Mutating a nanobody against a bacterial mRNA interferase

The starting design is a nanobody modelled against a bacterial mRNA interferase, which it meets mainly through CDR2 and the neighbouring framework. Nothing here rests on a binding experiment; every structure and outcome is computed.

Target: MTKHSIIIPKRGEIWWINFDPSIGGEIKKTRPAVIVSNNVANKALNRIQVIPLTSVVKNVYPAECLIIIQNKHSKAMADQLTTISKLRLSTRIGTVTAHEMDEIGRIIRLQLGM

Starting binder: EVQLVESGGGLVQAGESLRLSCAASGSQFIHEGYGWYRQPPGKQREGVAAIEDTFSLIYAESVKGRFAISKANAKNTVYLQMNSLRPEDTAVYYCKVVTEEDDYWGQGTQVTVSS

Residues are numbered sequentially along each chain, without an antibody scheme. Binder Ala50, Phe55 and Ile58 share a nonpolar patch formed by target Trp16, Pro32 and Ile93. The CDR2 backbone hydrogen-bonds to target Thr54, Ser55 and Gln70, while binder Glu61 forms a salt bridge with target Arg92.

1. With glutamate in place of its Thr54 and glycine in place of its Asp102, does the binder hold the target more or less avidly? Less avidly, by prediction. Binder Thr54 makes backbone hydrogen bonds to target Thr54 and Ser55, whereas binder Asp102 has no lasting contact. The mutant cannot be placed reliably, so the cause stays open.

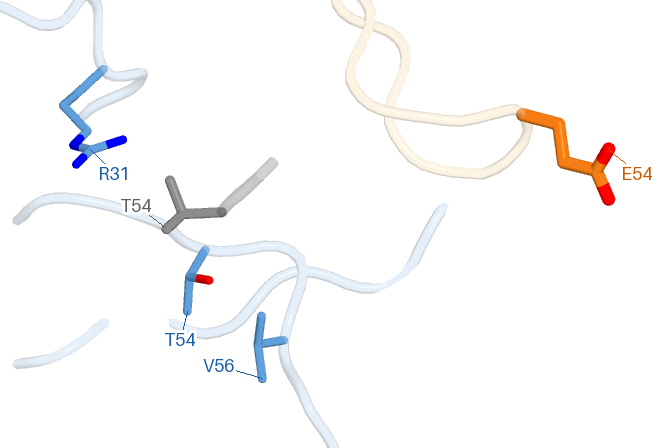
Glutamate in place of binder Thr54 is overlaid on the parent pose near target Arg31, Thr54 and Val56, with the old side chain gray, the new orange and target residues blue. The close-ups each come from a single predicted structure, whose polar contacts are dashed; some don't hold up in repeat predictions, and the text doesn't count them.

2. Are serine in place of binder Phe29 and arginine in place of Gly33 tolerated without loss of affinity? No, predicted affinity falls. Neither original CDR1 residue steadily touches the target, and the mutant's placement is uncertain, so contacts do not explain the loss.

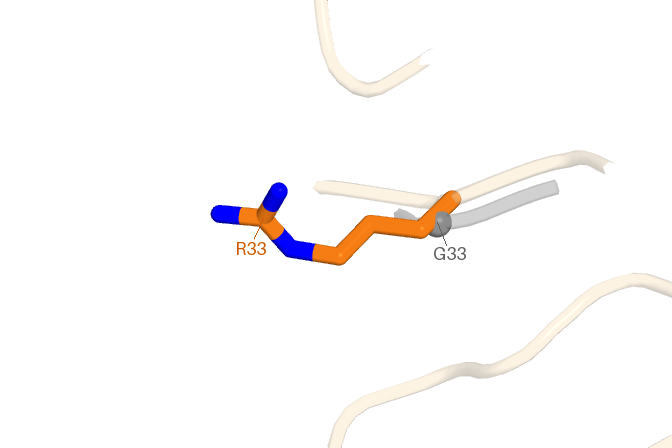
Arginine in place of binder Gly33 is overlaid on the parent pose.

3. Is complex formation favoured or disfavoured by glycine in place of binder Ser56 and glutamate in place of Val98? Favoured, in the model, and this mutant becomes the parent sequence. Binder position 56 gives up its backbone hydrogen bond to target Ser55, while binder Leu57 gains one to target Lys72. In CDR3, Glu98 just reaches target Lys29 and Thr30. Glycine may let CDR2 settle differently, and an acid may suit the nearby lysine, but their effects are not separated.

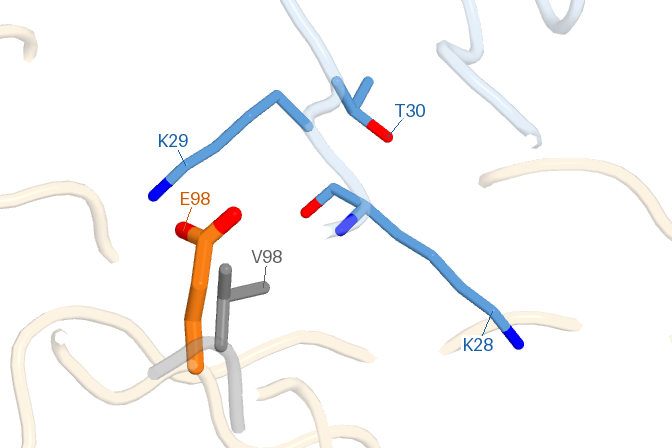
Glutamate in place of binder Val98 appears with target Lys28, Lys29 and Thr30.

4. If glutamate in place of binder Thr54 and threonine in place of Glu100 were the only differences from the parent sequence, would binding remain the same? No, it is predicted to increase, and both are kept. Binder Glu54 retains threonine's backbone bond to target Ser55, adding hydrogen bonds to target Thr54 and Ser55 and a salt bridge with target Arg31. Binder position 100 makes no steady contact either way. The longer, acidic side chain plausibly suits this polar site, so the loss in mutant 1 may reflect its other mutation or its different parent.

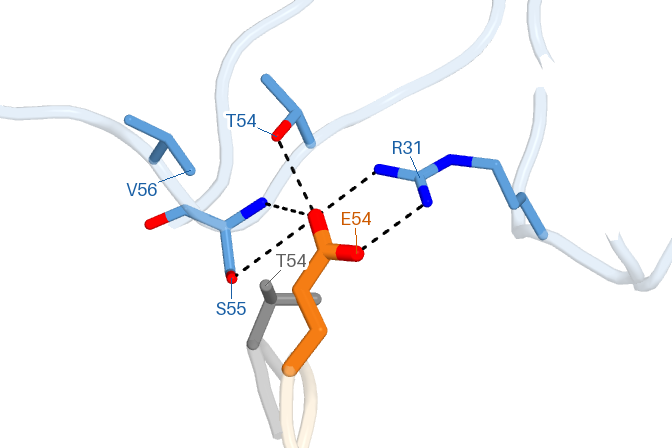
Glutamate in place of binder Thr54 appears with target Arg31, Thr54, Ser55 and Val56.

5. Suppose someone puts leucine in place of binder Ile58. Is that an upgrade for binding? Yes, a predicted upgrade, and it carries forward. In the parent sequence, this CDR2 isoleucine rests against target Ile93; leucine instead meets target Trp16, Ile69 and Gln70. The two side chains are equal in size, so branching farther from the backbone probably fits the patch better.

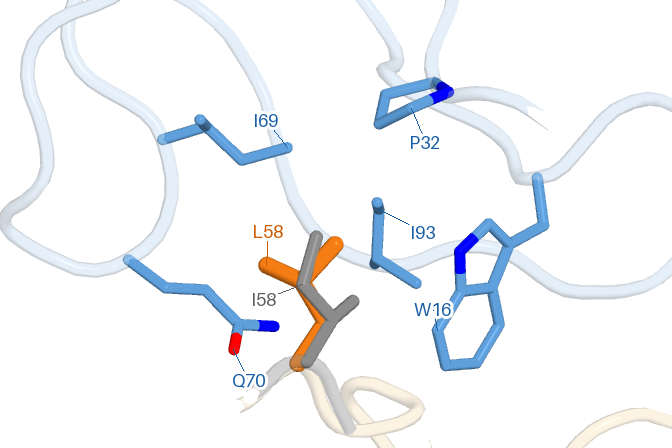
Leucine in place of binder Ile58 appears with target Trp16, Pro32, Ile69, Gln70 and Ile93.

6. Do tryptophan in place of binder Glu32 and tyrosine in place of Phe55 damage the interface? Yes, modelled binding suffers greatly. Binder Trp32 gains contact with target Lys29, and Tyr55 adds hydrogen bonds to target Thr54 and Ser55. However, the ring loses target Ile69 and Ser74, and binder Leu58 also leaves that isoleucine. The added hydroxyl may fit poorly here, although the bulky tryptophan could share the blame.

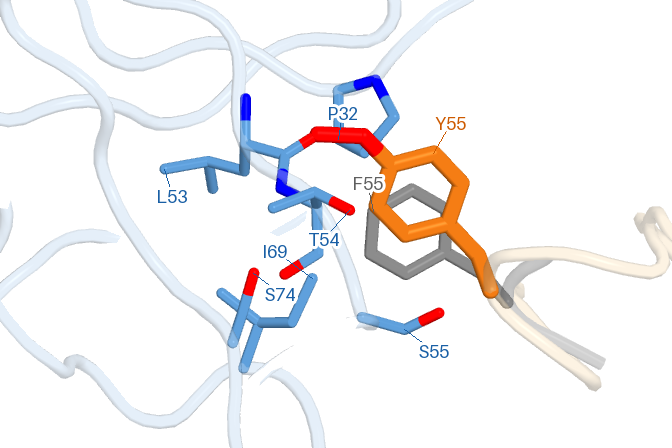
Tyrosine in place of binder Phe55 appears with target Pro32, Leu53, Thr54, Ser55, Ile69 and Ser74.

7. With proline in place of its Ala50 and isoleucine in place of its Leu57, does the binder bind more or less avidly? Far less avidly, the prediction suggests. Originally, the alanine lies against target Trp16 and the leucine's backbone bonds to target Lys72. No dependable pose emerges for the mutant. Proline, lacking an amide hydrogen, might distort the strand entering CDR2.

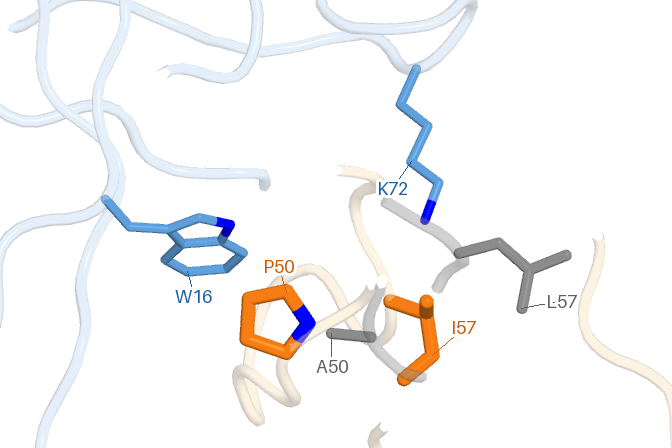
Isoleucine in place of binder Leu57 and proline in place of Ala50 appear with target Trp16 and Lys72.

8. Are threonine in place of binder Glu54 and glutamate in place of Tyr59 tolerated without loss of affinity? No, computed affinity drops sharply. Threonine keeps only the backbone bond to target Ser55, losing glutamate's side-chain hydrogen bonds. Binder position 59 still bonds to target Gln70 through its backbone, but binder Leu58 and Lys64 no longer lean on that residue. Either disruption could matter.

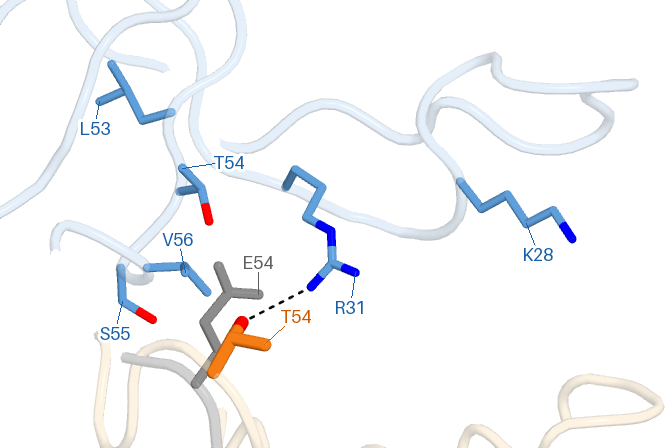
Threonine in place of binder Glu54 appears with target residues including Arg31, Thr54 and Ser55.

9. Is complex formation favoured or disfavoured by methionine in place of binder Tyr34 and lysine in place of Thr100? Favoured, as computed, and both join the parent sequence. Neither position, in CDR1 and CDR3 respectively, holds a target contact before or after. Elsewhere, binder Glu98 gains a hydrogen bond to target Thr30, and binder Gly47 regains a backbone bond to target Thr91, suggesting an indirect benefit.

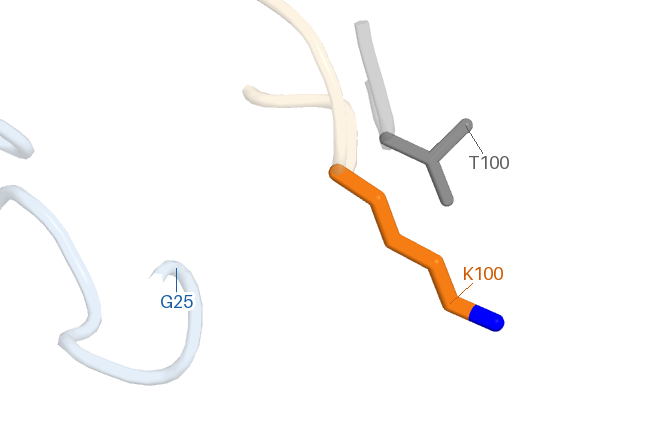
Lysine in place of binder Thr100 appears with target Gly25.

10. If glutamine in place of binder Glu54 and serine in place of Leu58 were the only changes, would binding remain the same? No, it is expected to decrease steeply. The mutant has no trustworthy pose, so only chemistry offers clues: glutamine lacks the charge to pair with target Arg31, and small, polar serine seems ill suited to covering target Trp16 and Ile69.

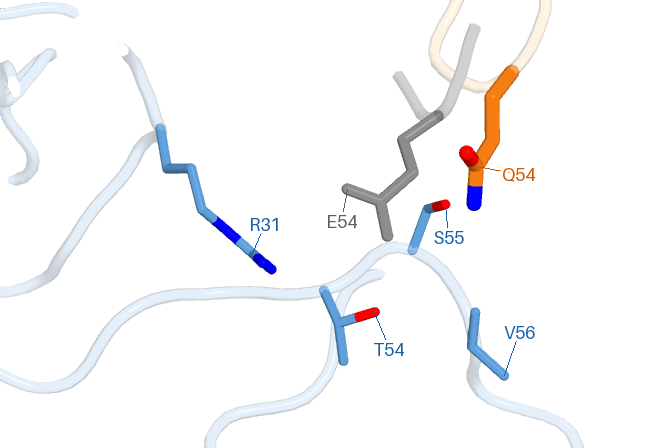
Glutamine in place of binder Glu54 is overlaid on the parent pose near target Arg31, Thr54, Ser55 and Val56.

11. Suppose the binder receives isoleucine in place of His31, leucine in place of Asp53 and alanine in place of Leu57. Is that an upgrade? No, the prediction is more of a wash, and the parent sequence stays. The first two positions make no persistent contact, and the third only grazes target Gln70 and Lys72 with either side chain, which may explain the tolerance.

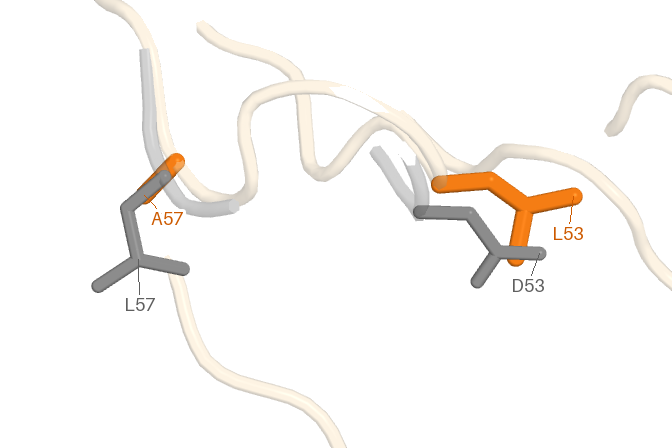
Alanine in place of binder Leu57 is shown with leucine in place of Asp53.

12. Do isoleucine in place of binder Tyr59, valine in place of Glu98 and alanine in place of Asp102 damage the interface? Yes, predicted binding suffers badly. Valine cannot reproduce glutamate's hydrogen bond to target Thr30. Isoleucine keeps the backbone bond to target Gln70, and binder position 102 stays peripheral. Binder Glu52 and Glu54 also lose hydrogen bonds to target Trp16 and Thr54 respectively, so several polar losses may add up.

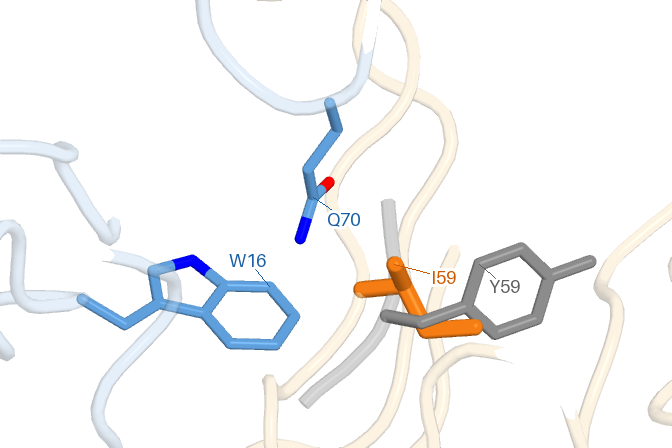
Isoleucine in place of binder Tyr59 appears with target Trp16 and Gln70.

13. With phenylalanine in place of its Glu54, does the binder bind more or less avidly? Less avidly, according to the model. The backbone bond to target Ser55 survives, but the salt bridge with target Arg31 and the hydrogen bond to target Thr54 disappear, as do hydrogen bonds from binder Glu52 and Glu98. This lone mutation isolates glutamate's advantage: apparently, aromatic bulk cannot replace a carboxylate at this polar site.

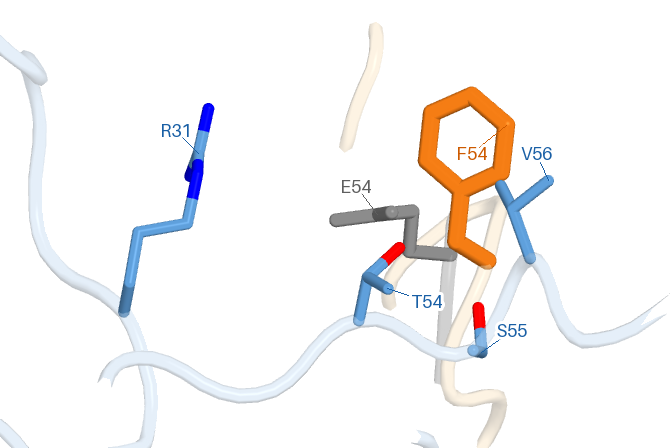
Phenylalanine in place of binder Glu54 appears with target Arg31, Thr54, Ser55 and Val56.

14. Are asparagine in place of binder Gly56 and leucine in place of Tyr59 tolerated without loss of affinity? No, much of the predicted affinity is lost. The glycine has no stable contact, and the tyrosine bonds to target Gln70 through its backbone. With no reliable pose for the mutant, a disturbed CDR2 shape is only a guess.

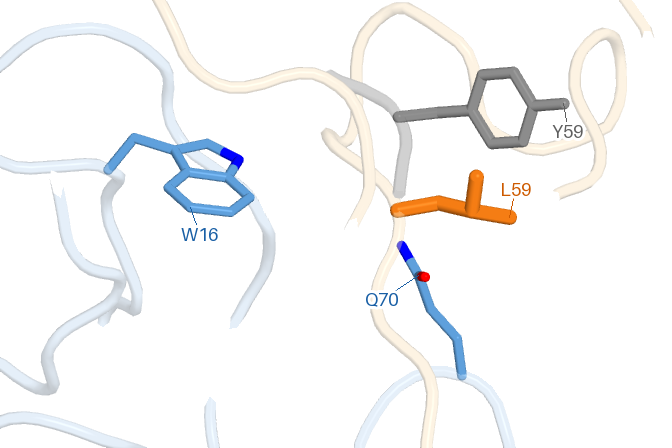
Leucine in place of binder Tyr59 appears with target Trp16 and Gln70.

15. Is complex formation favoured or disfavoured by serine in place of binder Ala50 and lysines in place of Glu54 and Phe55? Strongly disfavoured, by prediction, and the pose shifts. Serine merely brushes target Trp16, where alanine sits snugly. Binder Lys54 loses all of glutamate's contacts, and Lys55 keeps only target Ser55 from the ring's broad footprint. Repulsion from target Arg31 and lost nonpolar packing probably both contribute.

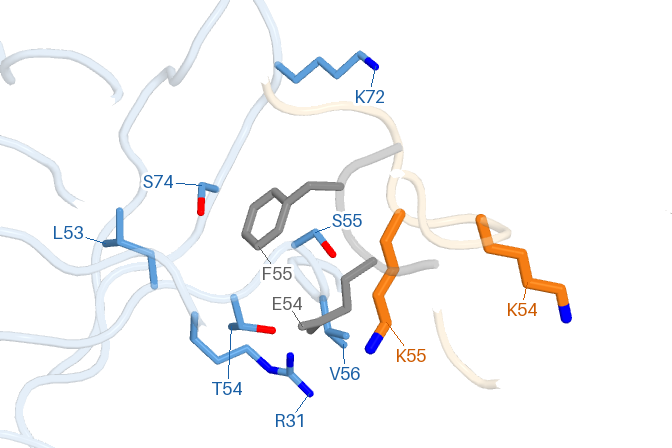
Lysines in place of binder Glu54 and Phe55 appear with target residues including Arg31, Leu53, Thr54 and Ser55.

16. If arginine in place of binder Gly33, threonine in place of Asp53 and alanine in place of Leu57 were the only differences, would binding remain the same? No, computed binding increases, and all three enter the parent sequence. Arg33 reaches from CDR1 to target Thr30, and binder Leu58 adds contact with target Lys72. The threonine has no steady partner, and the alanine stays marginal. Arginine's reach may help, though mutant 2, with a different parent and companion mutation, suggests that context matters.

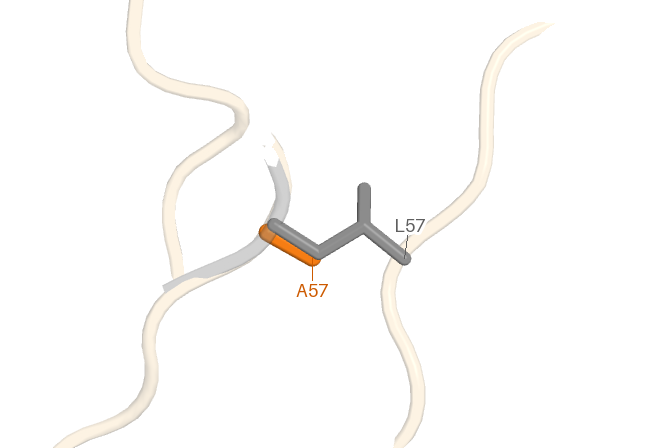
Alanine is shown in place of binder Leu57.

17. Suppose serine goes in place of binder Thr99. Is that an upgrade? No, predicted binding is about level, so threonine stays. This CDR3 position gains a backbone hydrogen bond to target Lys29, but an extra bond need not bring a net gain, perhaps because it replaces bonds to water.

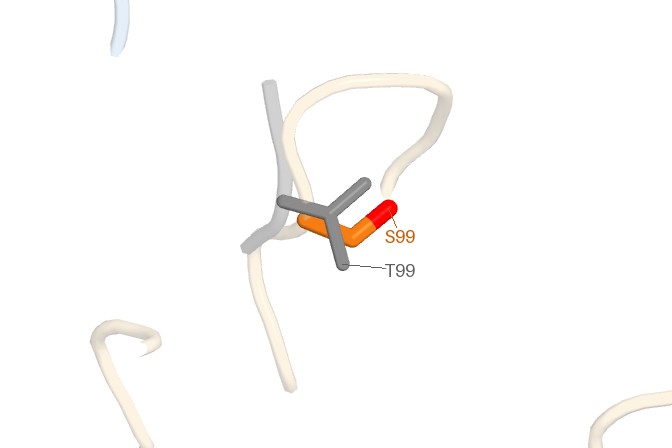
Serine is shown in place of binder Thr99.

18. Do leucine in place of binder Arg33 and serine in place of Thr99 damage the interface? Yes, binding is expected to suffer severely. Leucine scarcely reaches target Thr30, binder Glu52 loses its bond to target Trp16, and binder Leu58 leaves target Lys72. Serine again bonds to target Lys29 and is neutral alone, so losing the long, charged arginine is the likely cause.

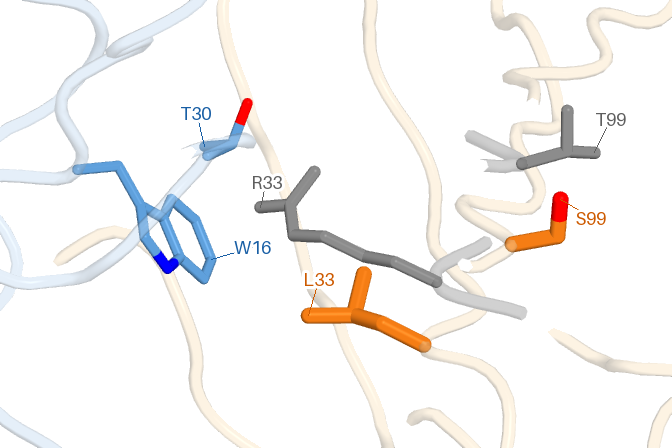
Leucine in place of binder Arg33 and serine in place of Thr99 appear with target Trp16 and Thr30.

The best design is mutant 16, which has a confidently modelled interface and is predicted to bind far better than the start. It carries the new residues Arg33, Met34, Thr53, Glu54, Gly56, Ala57, Leu58, Glu98 and Lys100.

Final binder: EVQLVESGGGLVQAGESLRLSCAASGSQFIHERMGWYRQPPGKQREGVAAIETEFGALYAESVKGRFAISKANAKNTVYLQMNSLRPEDTAVYYCKVETKEDDYWGQGTQVTVSS

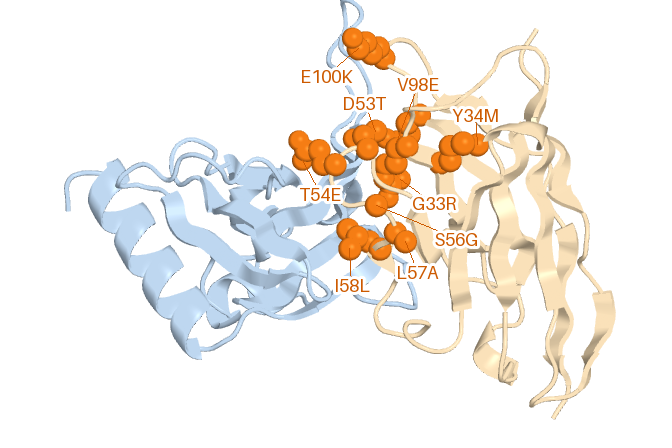
The whole final complex shows the target in pale blue and the binder in pale orange, with side chains that differ from the start as orange spheres.

Against this target, the predictions favour a closely fitted nonpolar centre in CDR2: Phe55 against target Pro32, Leu53 and Ile69, with binder Ala50 and Leu58 on target Trp16. Around it they favour polar side chains with reach: binder Glu54 beside target Thr54, Ser55 and, in some models, Arg31, and binder Arg33 and Glu98 at target Thr30. Framework Gly47 and Glu61 hold the target strand around Thr91 and Arg92, while binder Tyr59 and Lys64 meet target Gln70.

The clearest things to avoid are phenylalanine at binder position 54 and leucine at 33. The predictions also disfavour other replacements tried for binder Glu54, and those tried for Ala50, Phe55, Gly56, Leu58 and Tyr59, although that evidence comes only from combined mutations. Binder positions 31, 53 and 99 appear more forgiving.